# Fitting a helical minibinder to an archaeal DUF1805 protein

How do you grip a protein surface where aromatic rings and short aliphatic side chains lie among loop backbone, an amide and a positive charge? That is the problem posed by this site on an archaeal DUF1805 domain-containing protein. A binder has to cover the greasy parts while leaving each polar group with either water or a partner. Every structure and binding effect described here is computed, and none has been measured.

The target sequence, which may be one domain of the protein: MIICLRGILACGYFNLEVAERFGVTAAIVRGVSSFDEMLEAKVVNVTSKARELGVTEGCSGRDAVLRFS

The starting design, a 93-residue minibinder: SRKRRRRRIREVREAFRAGYRNAREQFRGLDPRDRRRLERIRREIGRAIDRGRLRRVLRIVRRLIREASRVSDRARDVALFLLITLRAAMRRN

A model of the two together, with the target as the first chain:
């Protein structure tokens, strides 16, 4: 899990329903474990707060971290 | 204010209930000894919320993170996610 100033990038075992409900900025990548792998992976799920910052499904984890910083 | 404080406690309780379901699911595969230890701490959090002791809630959650970190990176991240959601619930007031 990568914790940034404005949001988090997490692995796919998290249910974003809770994060969405309580206004957490979060994006999910799957099938990876290392920091570098997470940055290169494709985002597969986002909260609406993450969309407000320009993070969408299909972007890289690096793109998400950049917008959450 | 008392009204704002009561709403904050209610929001924190709801965030904890929702986060607990996720944490319980992710702790299911742990060694029974580790799972029991983490569940005991989780129950302490619930009691502190029910008593309105929100400063105590955060202290106990930090202990949950420490103990979960000794178990695995996954358990640590589950405890961190719980902290993040509880803090978000506290800020919404």
């Amino acid at each position: 899990m990568i914790i940034c100033l404005r949001g988090i990038l997490a692995c796919g075992y998290f249910n974003l329903e809770v994060a969405e409900r309580f206004g957490v900025t979060a994006a999910i990548v799957r099938g990876v474990s290392s920091f570098d792998e997470m940055l290169e992976a494709k985002v597969v799920n986002v909260t609406s707060k993450a969309r407000e910052l320009g993070v969408t499904e299909g972007c890289s984890g690096r793109d998400a971290v950049l917008r959450f910083s | 204010s008392r009204k704002r404080r009561r709403r904050r406690i209610r929001e924190v309780r709801e965030a904890f209930r929702a986060g607990y379901r996720n944490a319980r699911e992710q702790f299911r595969g742990l060694d029974p000894r580790d799972r029991r230890r983490l569940e005991r701490i989780r129950r302490e959090i619930g009691r502190a919320i029910d008593r309105g002791r929100l400063r105590r809630v955060l202290r106990i959650v930090r202990r949950l993170i420490r103990e979960a970190s000794r178990v695995s990176d996954r358990a640590r991240d589950v405890a961190l996610f719980l902290l993040i959601t509880l803090r978000a619930a506290m800020r919404r007031n």

The binder meets the target mainly through two helices. Helix 1 reaches the target's Val18, Arg21 and Phe22, all helical, and its loop residue Tyr13. Helix 4 shares some of these partners and also covers the target's Met1, Ile8, Phe14 and Val24. Each variant is made from the best design so far, called the incumbent, and is compared with it.

## The target's N-terminus and Phe22

L80R changes the binder's Leu80, a helix 4 residue resting on the target's Met1. The mutation is predicted to be tolerated, without a gain, so leucine stays. Arg80 keeps Met1 and also reaches the target's Ile3. Its long carbon stem can probably stand in for leucine while the charged tip stays in water.

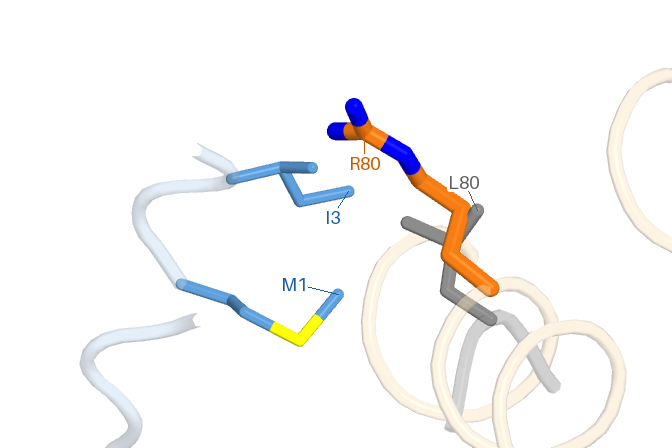
L80R beside the target's Met1 and Ile3, with the old side chain in gray, the new one in orange and target residues in blue. These views use one predicted model apiece and draw its polar contacts as dashes; the description keeps to bonds found in a majority of the models.

On helix 1, A15E replaces an alanine that lies against the target's Phe22. Predicted affinity falls sharply, and the variant cannot be placed on the target with confidence. A methyl group sits easily beside an aromatic ring, whereas glutamate likely brings too much bulk and a charge that is costly to bury.

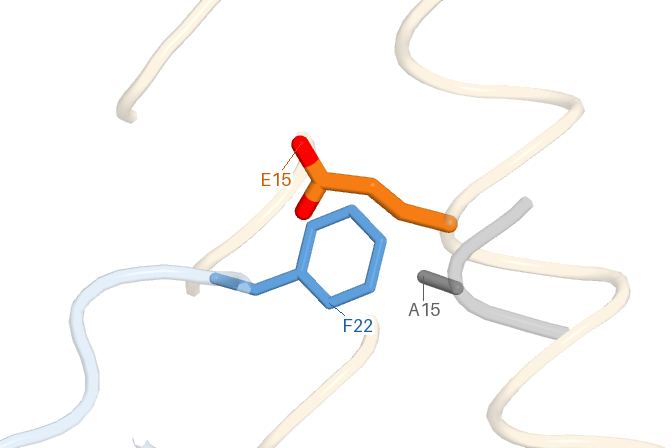
A15E near the target's Phe22, with the variant laid onto the earlier design's pose.

The binder's Ala89 touches the same ring from helix 4, and A89G removes its methyl group. This variant is predicted to bind more weakly. Gly89 only grazes Phe22, which suggests that even this small hydrophobic contact is useful. Glycine may also loosen the end of the helix.

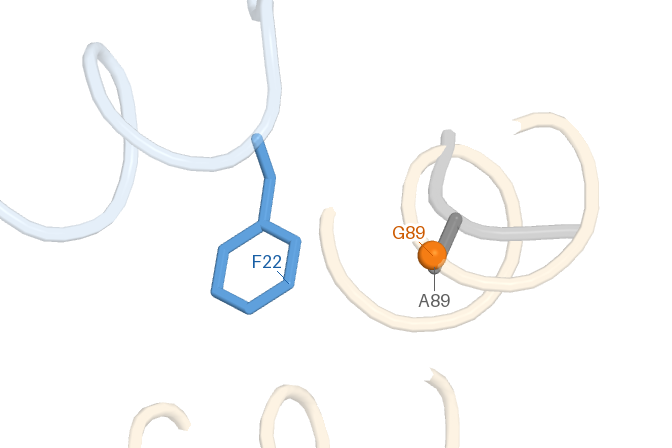
A89G next to the target's Phe22.

One position earlier, A88K lengthens an alanine that only brushes the target's Phe22 and Val24. The mutation is expected to reduce affinity. Lys88 does reach the target's Gly23 and Val24, but contacts shift elsewhere: although some form, the binder's Phe81, Thr85 and Ala89 lose Ile8, Val18 and Phe22, respectively. Making room for lysine seems to disturb the existing fit.

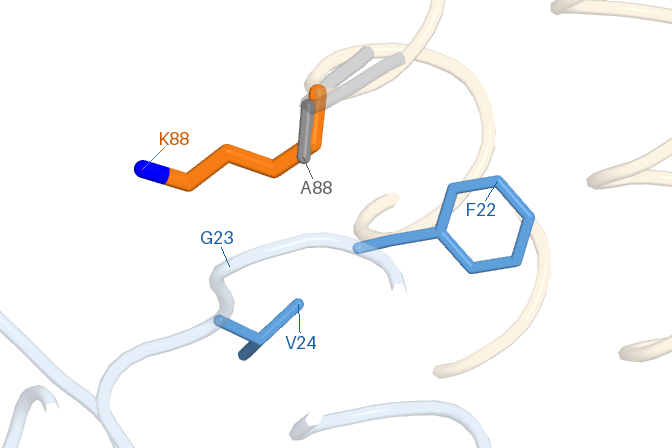
A88K with the target's Phe22, Gly23 and Val24.

## The middle of helix 4

F81Y adds a hydroxyl to the binder's Phe81, whose ring lies against the target's strand residue Ile8 and loop residue Phe14. The change is predicted to be severely damaging. No reliable bound arrangement emerges, so there are no new contacts to inspect. One possibility is that, in this design, the hydroxyl finds no partner to compensate for the water it loses.

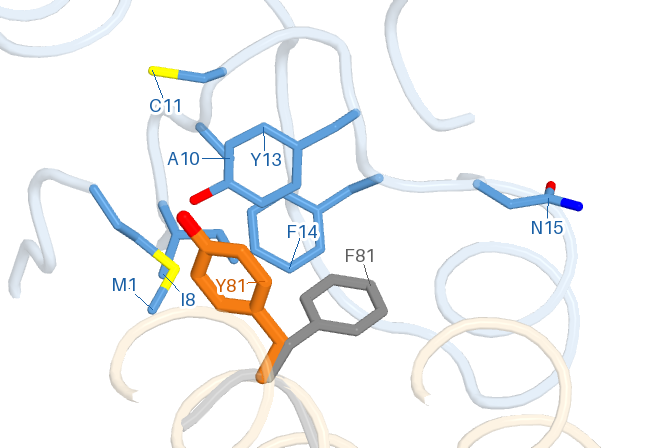
F81Y laid onto the earlier design's pose, among the target's Met1, Ile8, Ala10, Cys11, Tyr13, Phe14 and Asn15.

K3R/T85I changes Lys3 on helix 1, which has no steady contact with the target, and Thr85 on helix 4, which touches the target's Val18. Predicted affinity rises, and this variant becomes the incumbent with both mutations. Arg3 likewise finds no lasting partner, while Ile85 meets the target's Val18, Ala19 and Phe22. Trading a hydroxyl for hydrocarbon on this greasy patch is the plausible explanation, although neither mutation is tested alone.

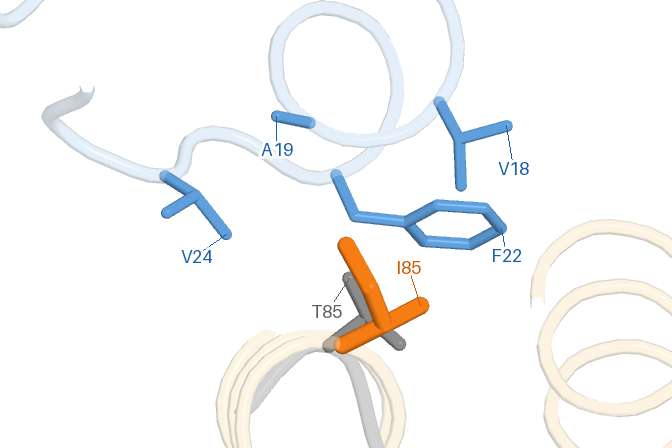
T85I with the target's Val18, Ala19, Phe22 and Val24.

D77L/I85E moves a negative charge along helix 4. The binder's Asp77 touches the target's Met1 and hydrogen-bonds to its backbone, while Ile85 covers the patch just described. The pair is predicted to weaken binding greatly, and the model gives no trustworthy placement. Leucine's side chain cannot hydrogen-bond, and glutamate would face nonpolar neighbors, so either mutation or both could be responsible.

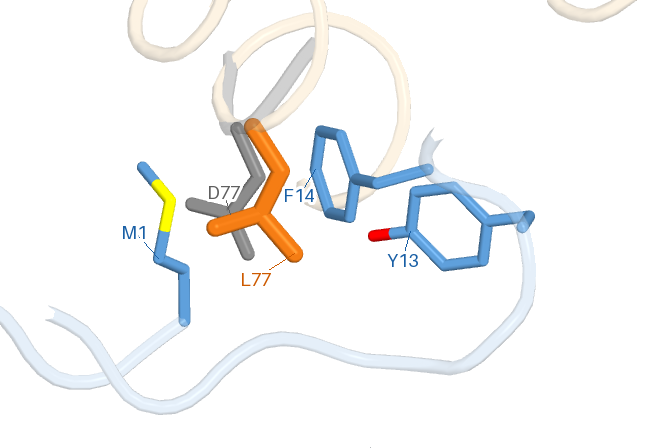
D77L near the target's Met1, Tyr13 and Phe14, with the variant superimposed on the earlier design's pose.

F81Y now returns in the K3R/T85I background, where Phe81 touches the target's Ile8, Phe14 and Ala19. This time predicted affinity is about unchanged, and the incumbent keeps phenylalanine. Tyr81 holds Ile8 and Phe14 and hydrogen-bonds to the backbone of the target's Asn15. Elsewhere, the binder's Asn22 gains a bond to the Tyr13 backbone, while Ile85 loses the target's Phe22. A partner for the hydroxyl may be what makes tyrosine acceptable here: the same mutation can fare very differently in closely related designs.

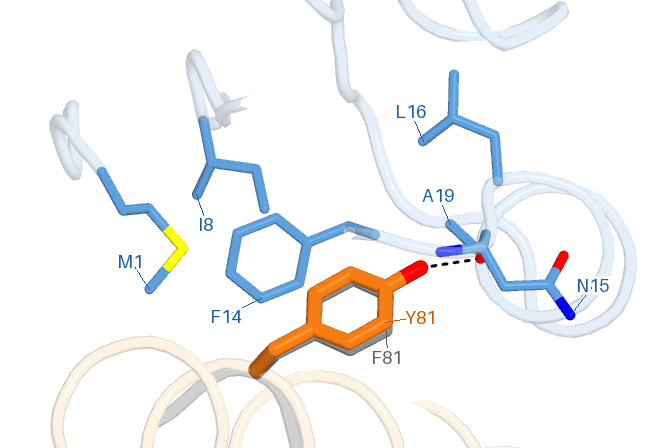
F81Y among the target's Met1, Ile8, Phe14, Asn15, Leu16 and Ala19.

## Around the target's loops

N22W puts a large aromatic group on helix 1, where the binder's Asn22 touches the target's Asn15 and hydrogen-bonds to its backbone. The variant is predicted to bind more tightly and takes over as the incumbent. Trp22 spreads across the target's Tyr13, Phe14 and Asn15 and bonds to the Tyr13 backbone. An indole offers both a broad face and a hydrogen-bond donor, which probably suits this aromatic loop. Other contacts shift too: the binder's Arg92 gains a bond to the backbone of the target's Arg21, and Gln26 stops leaning on Tyr13.

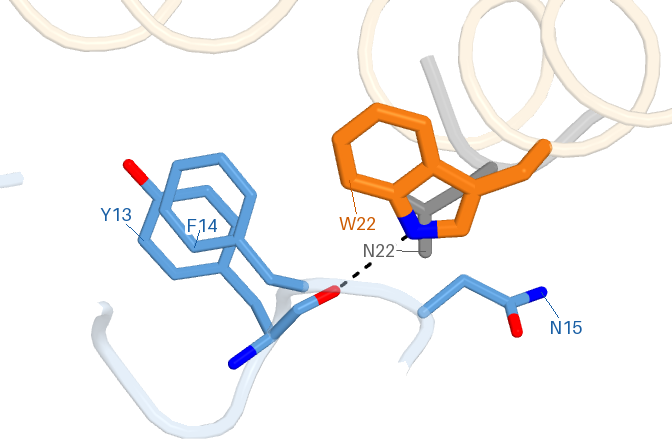
N22W alongside the target's Tyr13, Phe14 and Asn15.

L80R is tried again, with the binder's Leu80 now touching both Met1 and Ile3 of the target. It is predicted to be neutral and is not carried forward. Arg80 keeps both partners, consistent with a position that needs some hydrocarbon but has room for a charged tip.

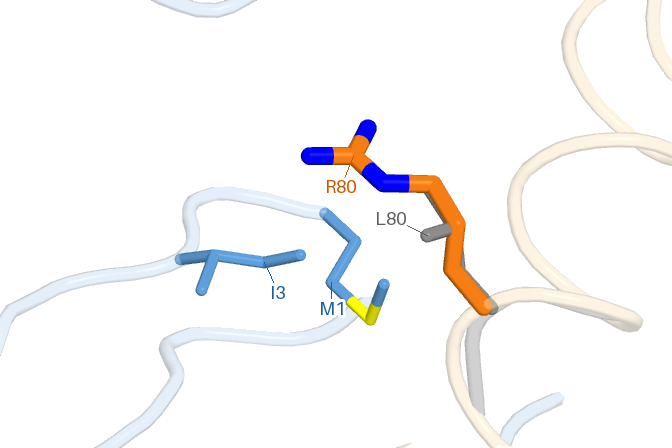
L80R with the target's Met1 and Ile3.

Next door, F81K replaces the ring that now contacts the target's Ile8, Phe14, Asn15 and Ala19. A steep fall in predicted affinity follows, and the binding geometry becomes uncertain. Unlike position 80, this one probably leaves a charge little access to water, and a flexible lysine cannot reproduce the ring's flat surface.

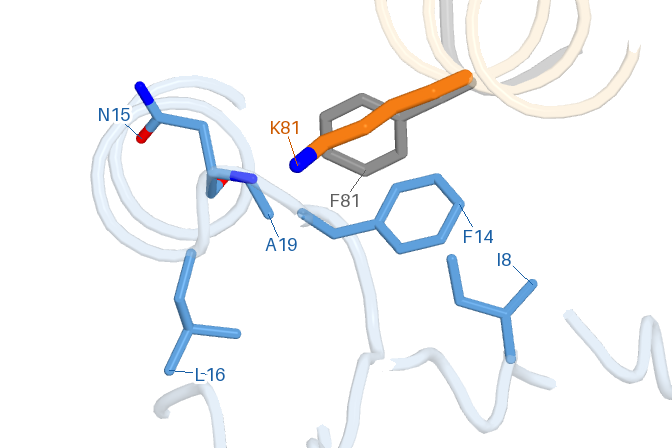
F81K laid onto the earlier design's pose, with the target's Ile8, Phe14, Asn15, Leu16 and Ala19.

W22Q exchanges the binder's indole, which spans the target's Tyr13 to Asn15, for an amide. It is predicted to weaken binding. Gln22 touches Phe14 and bonds to the Asn15 backbone, while the binder's Gln26 takes over the contacts with Tyr13. Hydrogen bonding to the loop thus survives, which points to the lost ring surface as the likely cost.

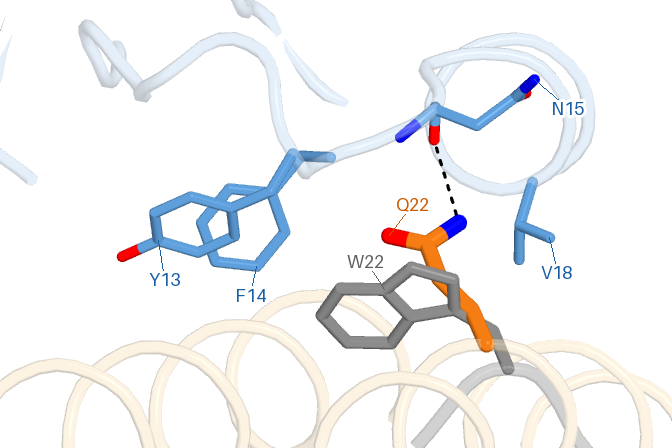
W22Q near the target's Tyr13, Phe14, Asn15 and Val18.

W22I instead sets a branched hydrocarbon where Trp22 covers that loop and bonds to its backbone. This variant is predicted to bind far more weakly. Ile22 reaches only the target's Asn15, and helix 4 loses contacts with Met1 and Ile8 while gaining others. Hydrophobicity alone appears insufficient, since isoleucine has neither the reach of tryptophan nor the hydrogen bonding of glutamine.

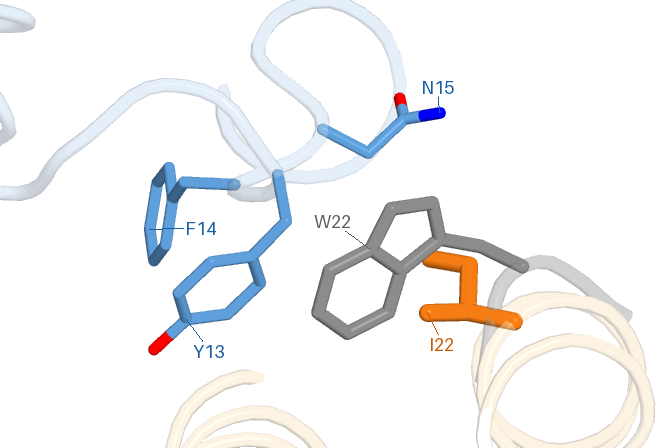
W22I beside the target's Tyr13, Phe14 and Asn15.

## The hydrophobic center and its edges

E14H/F81L alters both helices. The binder's Glu14 forms a salt bridge with the target's Arg21 and touches Phe22, while Phe81 sits among the target's Ile8, Phe14, Asn15 and Ala19. Together the mutations are expected to reduce affinity greatly, and no dependable complex is modelled. Histidine lacks the negative charge for the salt bridge, and leucine fills less space than phenylalanine, but their effects cannot be separated.

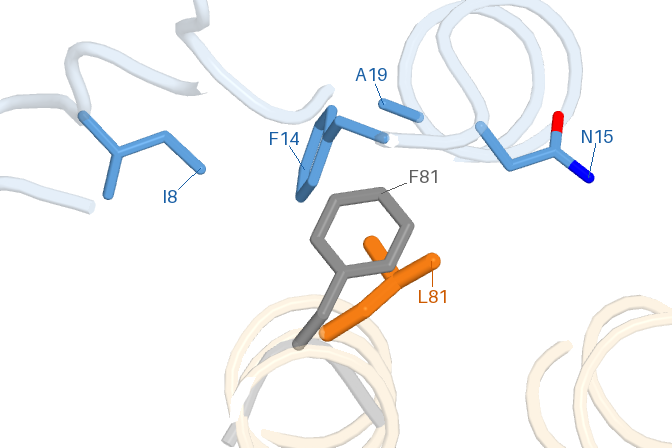
F81L with the target's Ile8, Phe14, Asn15 and Ala19.

I85F enlarges the binder's Ile85, currently against the target's Val18 and Phe22. The mutation is predicted to be highly damaging. Phe85 reaches the target's Phe14, Val18, Ala19 and Val24, but it leaves Phe22, and the binder's Phe81 loses Ile8 and Ala19. The new ring probably crowds its neighbor one helical turn away, so touching more residues need not mean fitting better.

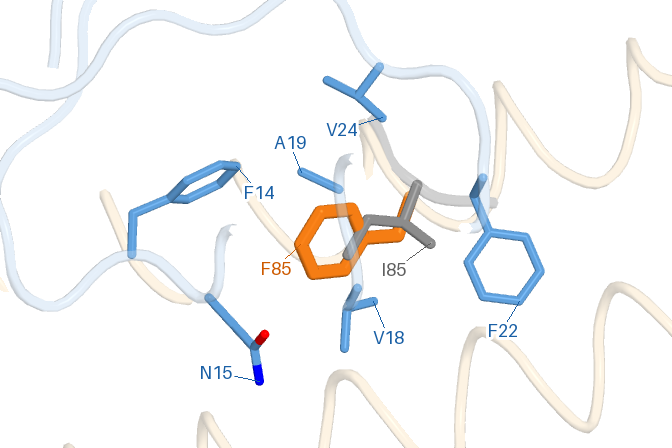
I85F among the target's Phe14, Asn15, Val18, Ala19, Phe22 and Val24.

Earlier in helix 4, R74I replaces an arginine that lies against the target's Tyr13. Predicted affinity falls a long way. Ile74 still touches Tyr13, so the local contact does not explain the result. Among shifts farther off, the binder's Phe81 loses Ile8, Ile85 loses Phe22 and Arg92 loses its bond to Arg21, suggesting that the helix settles differently on the target.

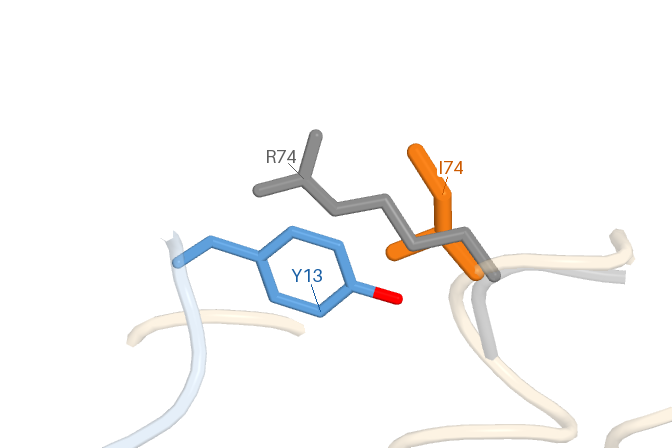
R74I next to the target's Tyr13.

## The face of helix 1

G19L gives a side chain to the binder's Gly19, which scarcely reaches the target's Val18. The mutation is expected to enhance affinity and joins the incumbent. Leu19 rests on the target's Asn15 and Val18, while on helix 4, Asp77 gains contact with Phe14, and Ile85 with Ala19 and Val24. Leucine likely fills a gap, and it may also steady the helix better than glycine does.

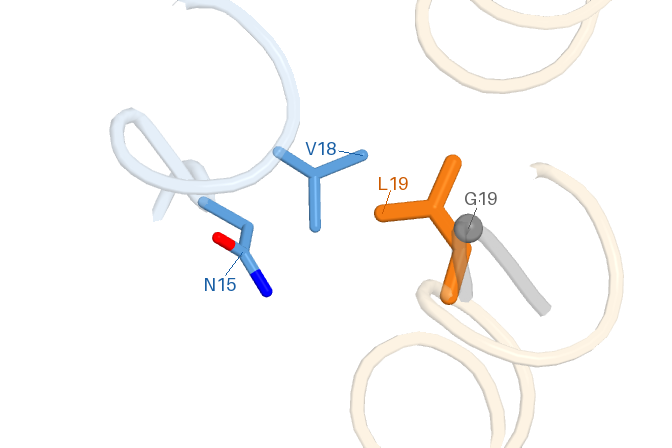
G19L with the target's Asn15 and Val18.

W22E introduces an acid where the binder's Trp22 touches the target's Phe14 and Asn15 and bonds to the Tyr13 backbone. Binding is predicted to be much weaker. Glu22 touches and hydrogen-bonds to Asn15 alone, and the binder's Leu19 and Phe81 both lose that residue. A carboxylate can neither cover the loop nor donate a hydrogen bond to a backbone carbonyl, which may explain the loss.

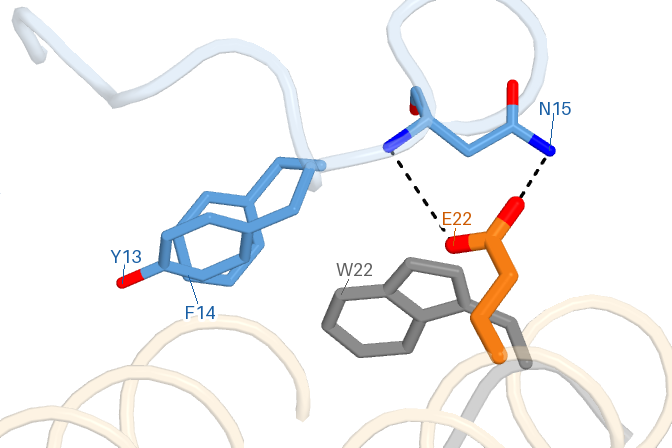
W22E near the target's Tyr13, Phe14 and Asn15.

A15K places a long, positive side chain where the binder's Ala15 meets the target's Phe22. This is predicted to weaken binding severely. Lys15 still touches the ring, but the binder's Ala18, Leu19 and Asp77 lose Val18, Asn15 and Phe14, respectively. Because glutamate also fares badly here, the likely problem is bulk or buried charge of either sign.

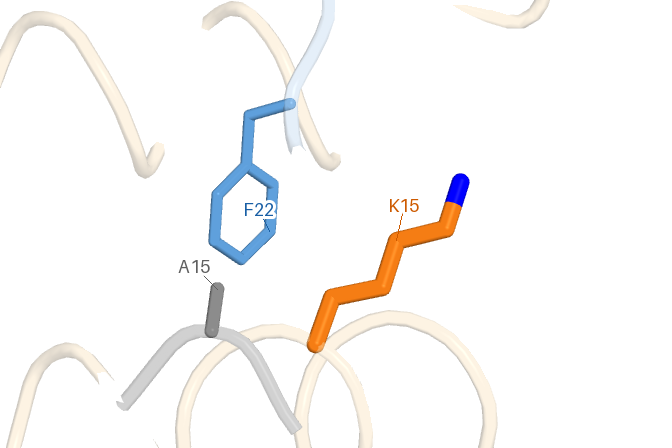
A15K beside the target's Phe22.

## What this target wants from a binder

The best design overall carries K3R/G19L/N22W/T85I. It is predicted to bind far more tightly than the starting design, and its interface is modelled with confidence.

Its sequence: SRRRRRRRIREVREAFRALYRWAREQFRGLDPRDRRRLERIRREIGRAIDRGRLRRVLRIVRRLIREASRVSDRARDVALFLLIILRAAMRRN

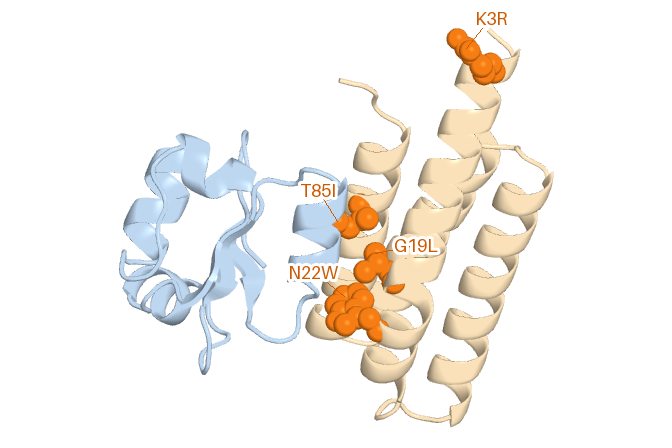
The whole final complex, with the target in pale blue, the binder in pale orange and the side chains that differ from the start as orange spheres.

The predictions favor a closely fitted hydrophobic strip on binder helix 4. Phenylalanine at 81 covers the target's Ile8 and Phe14, Ile84 meets Ile3, Ile8 and Val24, and a medium-sized aliphatic residue such as isoleucine at 85 sits against Val18, Ala19 and Phe22. On helix 1, they favor leucine at 19 and tryptophan at 22, whose ring and hydrogen-bond donor together serve the target's Tyr13 to Asn15 loop.

Alanine is preferred over the alternatives tried at binder positions 15 and 89, beside the target's Phe22, and at 88, as is arginine at 74. Binder residues Glu14 and Asp77 supply a salt bridge to Arg21 and a hydrogen bond to the Met1 backbone, although neither is tested alone. Position 80 accepts either leucine or arginine.

The predictions argue against long charged side chains at 15, 81 and 88, glycine at 89, phenylalanine at 85 and smaller replacements for the tryptophan at 22. Glutamate at 85 is also suspect, and tyrosine at 81 is at best tolerated, depending on the rest of the design. Added bulk looks most promising where it fills open space without pulling its neighbors off the target.